# Tuning a minibinder against Cmr5

A phenylalanine sits amid the helical site studied here, with methionine and proline nearby and charged residues around the rim. It belongs to the target, the bacterial CRISPR type III-B protein Cmr5. Every structure and binding effect below was predicted by computer, not measured.

Target sequence: MKTRDQVRAERANALVTALKPETLEEYVGELRELPAMVVQSGIGPTLAFFKARSGPVRSTLYDHLSSWVCEIVFAEPKGDLLTLVMANPASKLMRAQEEALSLAAWLRRFAEARDPKARKS

Starting minibinder: SEAARRSQRNLLRFFVYLLRNYRGDDPIDRDVVRRYAASGGGRRFDVRLSEEEIADIAAAARLFRAAQ

A model of the two together, with the target as the first chain:
Amino acid sequence: MKTRDQVRAERANALVTALKPETLEEYVGELRELPAMVVQSGIGPTLAFFKARSGPVRSTLYDHLSSWVCEIVFAEPKGDLLTLVMANPASKLMRAQEEALSLAAWLRRFAEARDPKARKS
Amino acid sequence: SEAARRSQRNLLRFFVYLLRNYRGDDPIDRDVVRRYAASGGGRRFDVRLSEEEIADIAAAARLFRAAQ
Repeated sequence: MKTRDQVRAERANALVTALKPETLEEYVGELRELPAMVVQSGIGPTLAFFKARSGPVRSTLYDHLSSWVCEIVFAEPKGDLLTLVMANPASKLMRAQEEALSLAAWLRRFAEARDPKARKS
Repeated sequence: SEAARRSQRNLLRFFVYLLRNYRGDDPIDRDVVRRYAASGGGRRFDVRLSEEEIADIAAAARLFRAAQ
């Protein structure tokens, strides 16, 4: 049986592997900022901000977080994360935030490994 | 760039300020965003709002309110 973190890492790897290489640098940049934005401003406003400022990278990142967290925290694999976060009690909001940030950490790690311009020595 | 990332964080801070302080019953549209940016909110958060950023904030406010 795989641990939850193993399943999370496998999902993150699959999602990053599917990215077009030319999007990797911007994708990493968005992921580097995401934890501070969520901590400072809350997950609801941050998700609305990302969803509203659509471009291929931000839209893709939103979809990556949304599909995973809706499935894992809300049992709604076809749901929308902003909608579910805003419609549910604070206890599920905290779980959603924790899960989103945990996936984001794996997404960043895998994306940085594939991005030649992400100079991590 | 670091300047672009810093600007984005300040824009989000302005957005949260707007959500917390807007007291009207009408949707937060571009005119509301412009008004709050001009009156001191924008200067407080060191953001200069382009028309694209104004539209983005109004859209974010609509998405946020619709999800409540």

The 68-residue binder met the site with helices 1 and 4. Helix 1 lay against the target's Met37, Pro45 and that phenylalanine, Phe49, while helix 4 reached from Arg53 to Met86. Each round mutated the current lead, initially this design.

## Round 1: A60E

The A60E variant was predicted to bind far worse than the current lead. Ala60, in helix 4, had grazed the target's Ala48, Phe49 and Ala52. The variant could not be placed reliably, perhaps because this tight, nonpolar spot suited neither added bulk nor charge.

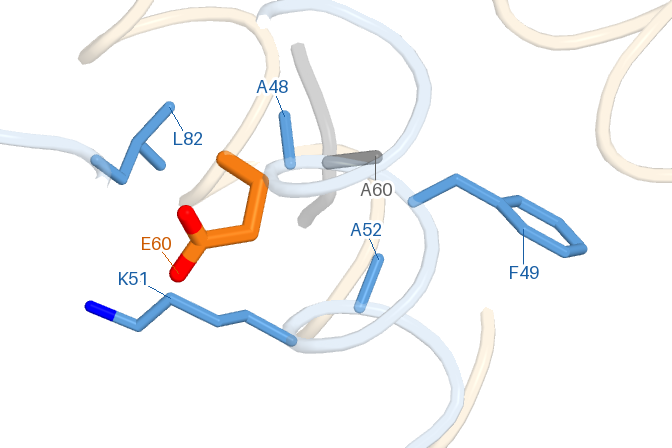
A60E near target Ala48, Phe49 and Ala52, with the old side chain gray, the new one orange and target residues blue. Dashes in these pictures mark polar contacts in a single prediction; some don't hold up in repeat predictions, and the text doesn't count them.

## Round 2: Q8N/L19V/I57L

Modelling Q8N/L19V/I57L suggested poorer binding. In helix 1, the shorter Asn8 lost glutamine's hydrogen bonds to target Arg53 and Arg58, and Val19 no longer reached target Pro45. Leu57, in helix 4, still touched the target's Phe49. Either shortening could have been responsible.

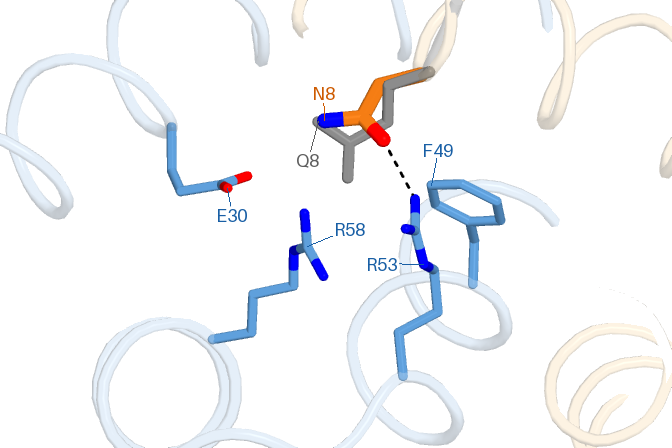
Q8N beside target Glu30, Phe49, Arg53 and Arg58.

## Round 3: F15Y

Next came F15Y, which worsened predicted binding. Phe15, in helix 1, had rested on target Pro45 and Ala48. Tyrosine hydrogen-bonded to the Pro45 backbone and leaned on Phe49, but the binder's Arg5, Gln8 and Leu12 each lost contacts. Accommodating the hydroxyl may have unsettled the helix.

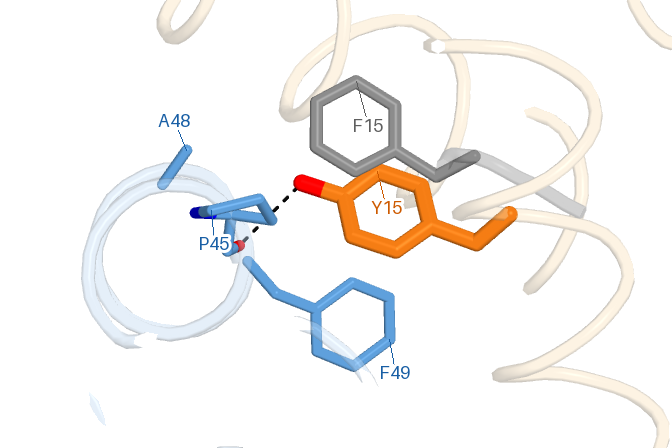
F15Y with target Pro45, Ala48 and Phe49.

## Round 4: Q8R/L11V/I57L

With Q8R/L11V/I57L, computed binding held roughly steady, and the lead stayed. Arg8 traded glutamine's hydrogen bonds for a salt bridge to target Glu30, but sat near the like-charged Arg58, so attraction and repulsion may have cancelled. Val11 and Leu57 both retained contact with target Phe49.

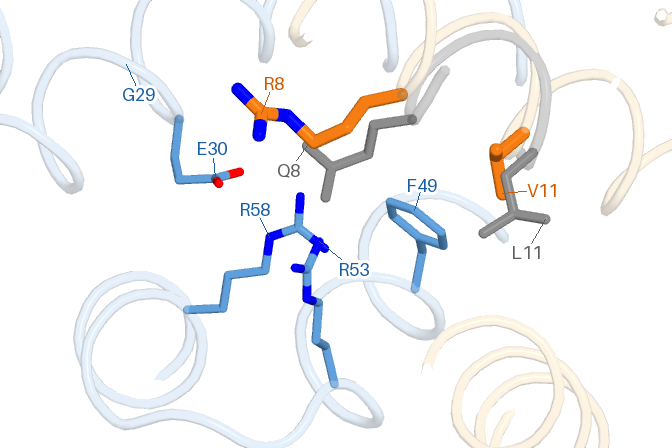
Q8R and L11V near target Glu30, Phe49, Arg53 and Arg58.

## Round 5: L12I/R13E/L19I

In the model, L12I/R13E/L19I performed worse than the current lead. Ile12 kept leucine's contacts with target Met37, Ser41 and Phe49 and added Thr46. Position 13 stayed marginal, near target Gln40, while Ile19 only brushed Pro45. That looser contact was one possible cause among these helix 1 changes.

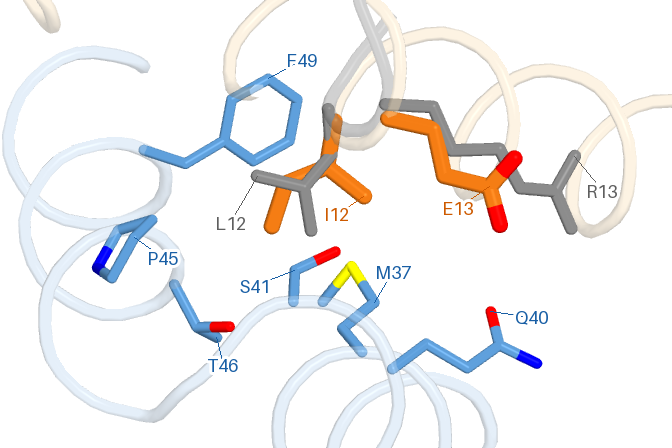
L12I and R13E facing target Met37, Gln40, Ser41 and Phe49.

## Round 6: R13K/D56Y/L63F

Predictions for R13K/D56Y/L63F pointed to much poorer binding. In helix 4, Tyr56 met target Lys51 but gave up aspartate's salt bridge to Arg53. Phe63 left leucine's place on target Lys51 and Ala52 for Val85, Met86 and Leu93, suggesting that the bulky rings had shifted the binder. Lys13 made no lasting contact.

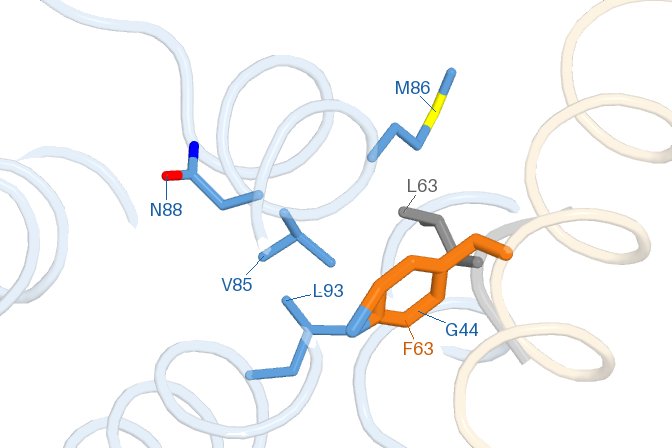
L63F near target Val85, Met86 and Leu93, with the old binder laid onto the new pose.

## Round 7: R5N/L63T/Q68F

R5N/L63T/Q68F sharply lowered predicted binding and left the binder's placement uncertain. Arg5, in helix 1, had formed a salt bridge with target Glu33, Leu63 had covered Lys51 and Ala52, and the terminal Gln68 had touched Met86. Losing a charge pair and a nonpolar contact together may have been too costly.

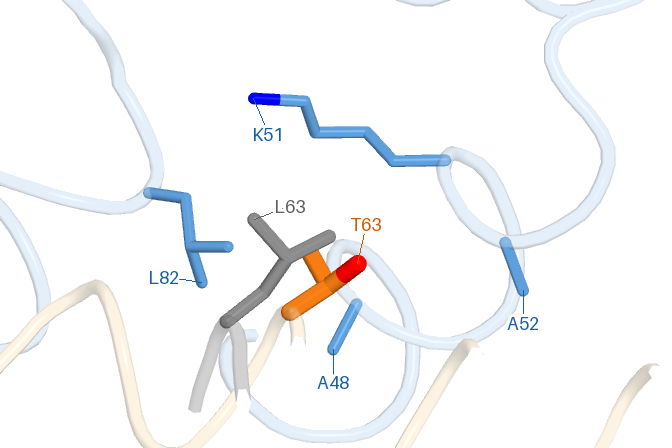
L63T beside target Ala48, Lys51, Ala52 and Leu82.

## Round 8: L12I/D56R

Under L12I/D56R, modelled binding deteriorated greatly. Ile12 behaved as in round 5. Arg56 hydrogen-bonded to the backbone of target Phe49 and Ala52, but lost the Arg53 salt bridge and approached Arg58. A positive charge probably fitted this basic rim badly, although D56R was never tested alone.

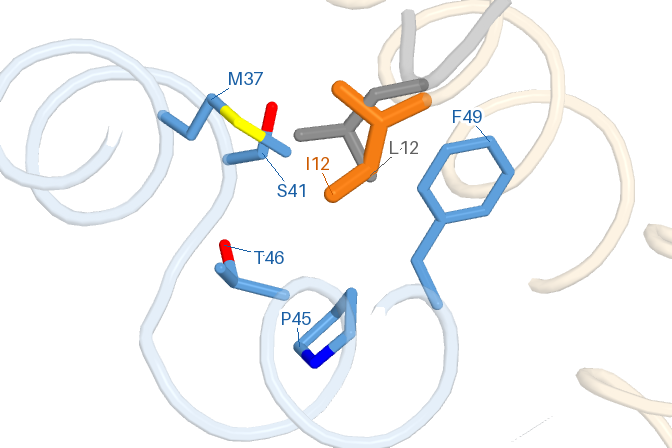
L12I among target Met37, Ser41, Thr46 and Phe49.

## Round 9: R9T/I57R/A60P

The R9T/I57R/A60P variant was computed to fare far worse than the current lead, with no dependable binding arrangement. It removed Arg9's salt bridge to target Glu33, put a charge where Ile57 had touched target Phe49, and inserted helix-breaking proline into helix 4. Any of these could have done the damage.

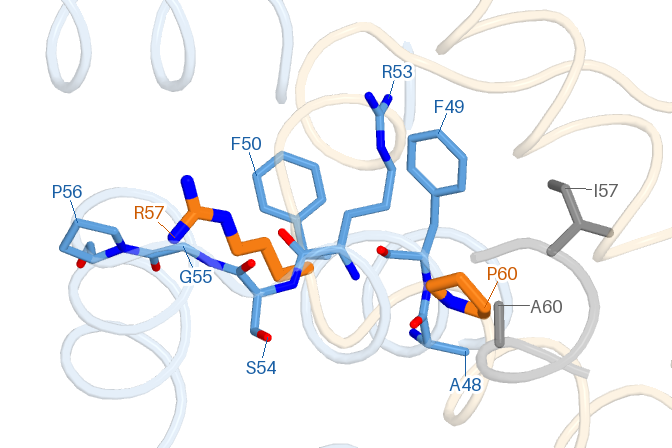
I57R and A60P near target Ala48, Phe49 and Arg53, with the variant laid onto the earlier design's pose.

## Round 10: R9L/F64N

Modelling R9L/F64N indicated much weaker binding, again without a trustworthy placement. Leucine could not replace Arg9's charge pairing. Phe64, in helix 4, had covered target Gly44, Pro45, Ala48 and Met86, a nonpolar patch that small, polar asparagine would be expected to fill poorly.

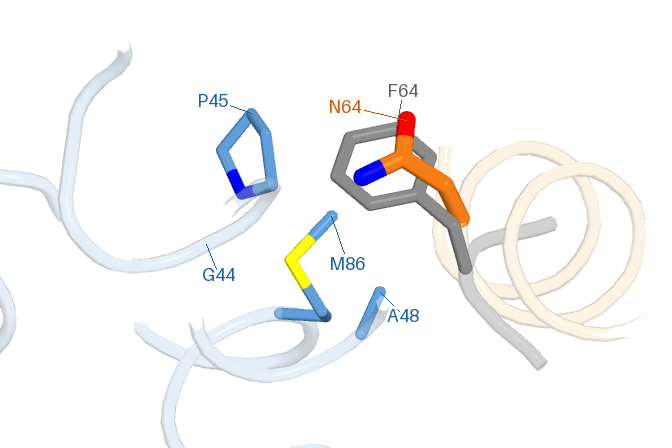
F64N over target Gly44, Pro45, Ala48 and Met86.

## Round 11: L11Q

Then came L11Q, which improved predicted binding and became the current lead. Glutamine lay against target Phe49 as leucine had. The binder's Gln8 gained contact with target Met37, while its Asp56 lost the Arg53 salt bridge. These contacts did not clearly explain the gain.

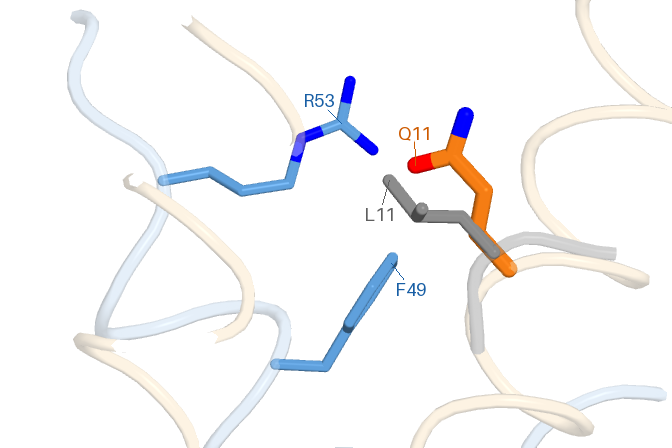
L11Q beside target Phe49 and Arg53.

## Round 12: Q8R/L12K/L19V

With Q8R/L12K/L19V, expected binding fell far below the current lead's. Lys12 paired with target Glu30, but neared Arg58 and abandoned Ser41 and Thr46. Arg8 made only glancing contacts, Val19 again missed target Pro45, and binder Arg5 lost target Glu33. Charge at the largely nonpolar seat of position 12 may have displaced helix 1.

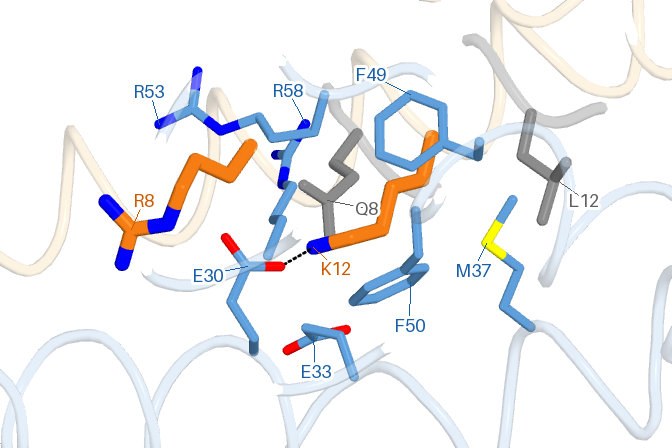
L12K and Q8R near target Glu30, Met37, Phe49 and Arg58.

## Round 13: Q8W/Q68L

Against the target, Q8W/Q68L was predicted to do worse than the current lead. Trp8 spread across target Glu30, Glu33, Met37, Phe49 and Phe50, giving up the hydrogen bond to Arg53. Leu68 still touched target Met86. Tryptophan may have been too bulky, but the contacts alone did not account for the decline.

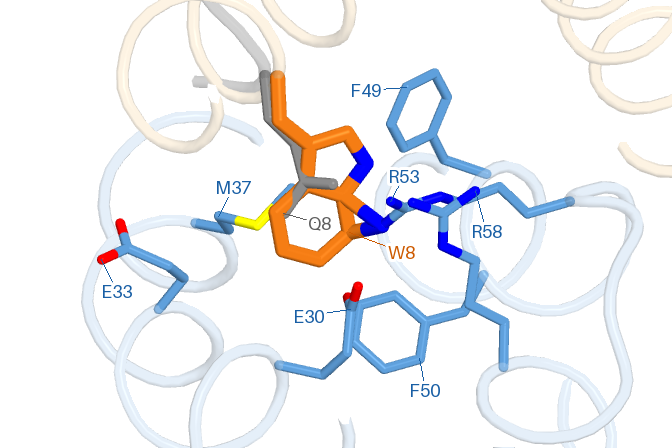
Q8W against target Glu30, Glu33, Met37, Phe49 and Phe50.

## Round 14: L12F/V32T

Calculations on L12F/V32T suggested better binding, and both mutations joined the lead. Phe12 kept leucine's contacts with target Met37, Ser41, Thr46 and Phe49 and extended to Pro45. The ring plausibly filled this surface more completely, despite lost polar contacts at binder Arg5 and Gln8. Position 32, in helix 2, stayed clear of the target, though an indirect effect remained possible.

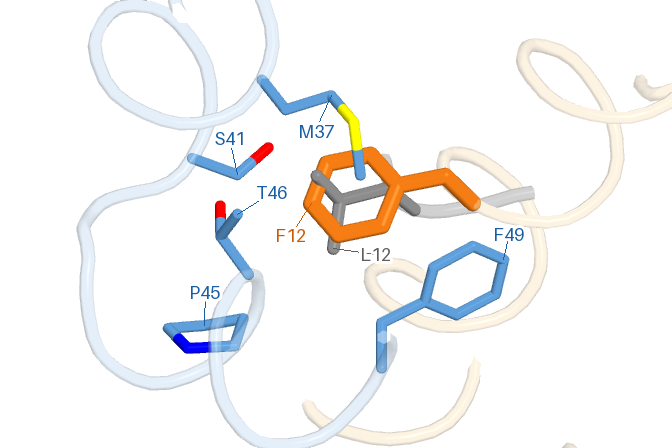
L12F among target Met37, Ser41, Pro45, Thr46 and Phe49.

## Round 15: Q8L/D25E/A59E

Q8L/D25E/A59E strengthened predicted binding, and all three were carried forward. Gln8, by now hydrogen-bonded to target Glu30 and Arg58, gave way to a leucine nestled against Glu30, Glu33, Met37 and Phe49. Binder Arg5 regained its Glu33 salt bridge. Glu59, in helix 4, met target Ala52 more fully than alanine had, while loop position 25 remained out of contact. Closer nonpolar packing may have helped, but no mutation was isolated.

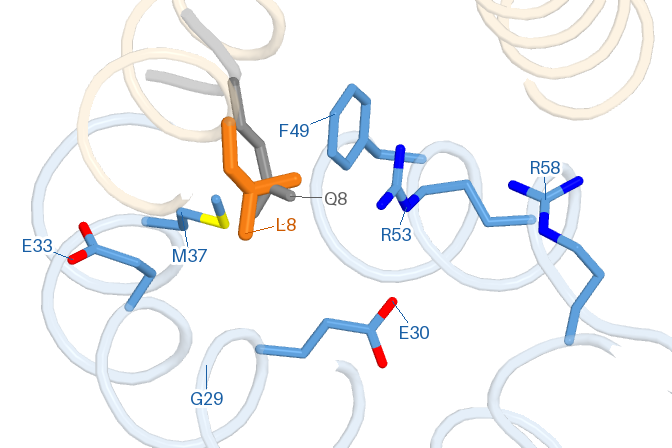
Q8L beside target Glu30, Glu33, Met37 and Phe49.

## Round 16: A60K

With A60K, computed binding declined, and the lead was kept. Lysine pressed against target Ala48, Phe49 and Ala52, which alanine had only skimmed, and hydrogen-bonded to the backbone there. However, binder Leu8 lost target Met37. As with glutamate earlier, a long, charged side chain seemed to crowd this spot.

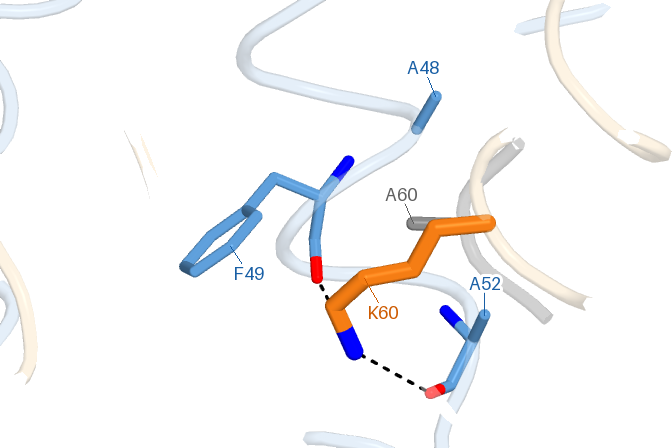
A60K against target Ala48, Phe49 and Ala52.

## What the predictions favor

The best design came from round 15 and carried Q8L/L11Q/L12F/D25E/V32T/A59E. It was predicted to bind far better than the start, with a confidently modelled interface.

Final minibinder: SEAARRSLRNQFRFFVYLLRNYRGEDPIDRDTVRRYAASGGGRRFDVRLSEEEIADIAEAARLFRAAQ

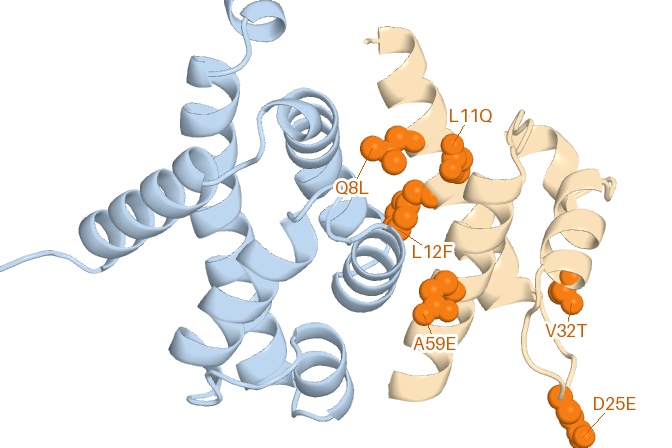
The final complex, with the target pale blue, the binder pale orange and side chains that differ from the start as orange spheres.

The predictions favor nonpolar coverage of the target's Met37, Pro45 and Phe49, supplied by binder Leu8, Phe12, Phe15 and Leu19, with glutamine preferred to leucine at position 11. On helix 4, they favor keeping a small Ala60, Leu63 against target Lys51 and Ala52, and Phe64 over the patch from Gly44 to Met86. At the rim, the best model matched charges: binder Arg5 and Arg9 paired with target Glu33, and binder Glu52 and Asp56 with target Arg58.

The clearest things to avoid, each tested alone, were tyrosine at binder position 15 and long, charged residues at 60. Combined mutations also cautioned against positive charge at 12 or 56, valine or isoleucine at 19, tryptophan at 8 and a small polar residue at 64. Extra contacts at one position did not guarantee better predicted binding, especially when others were lost elsewhere.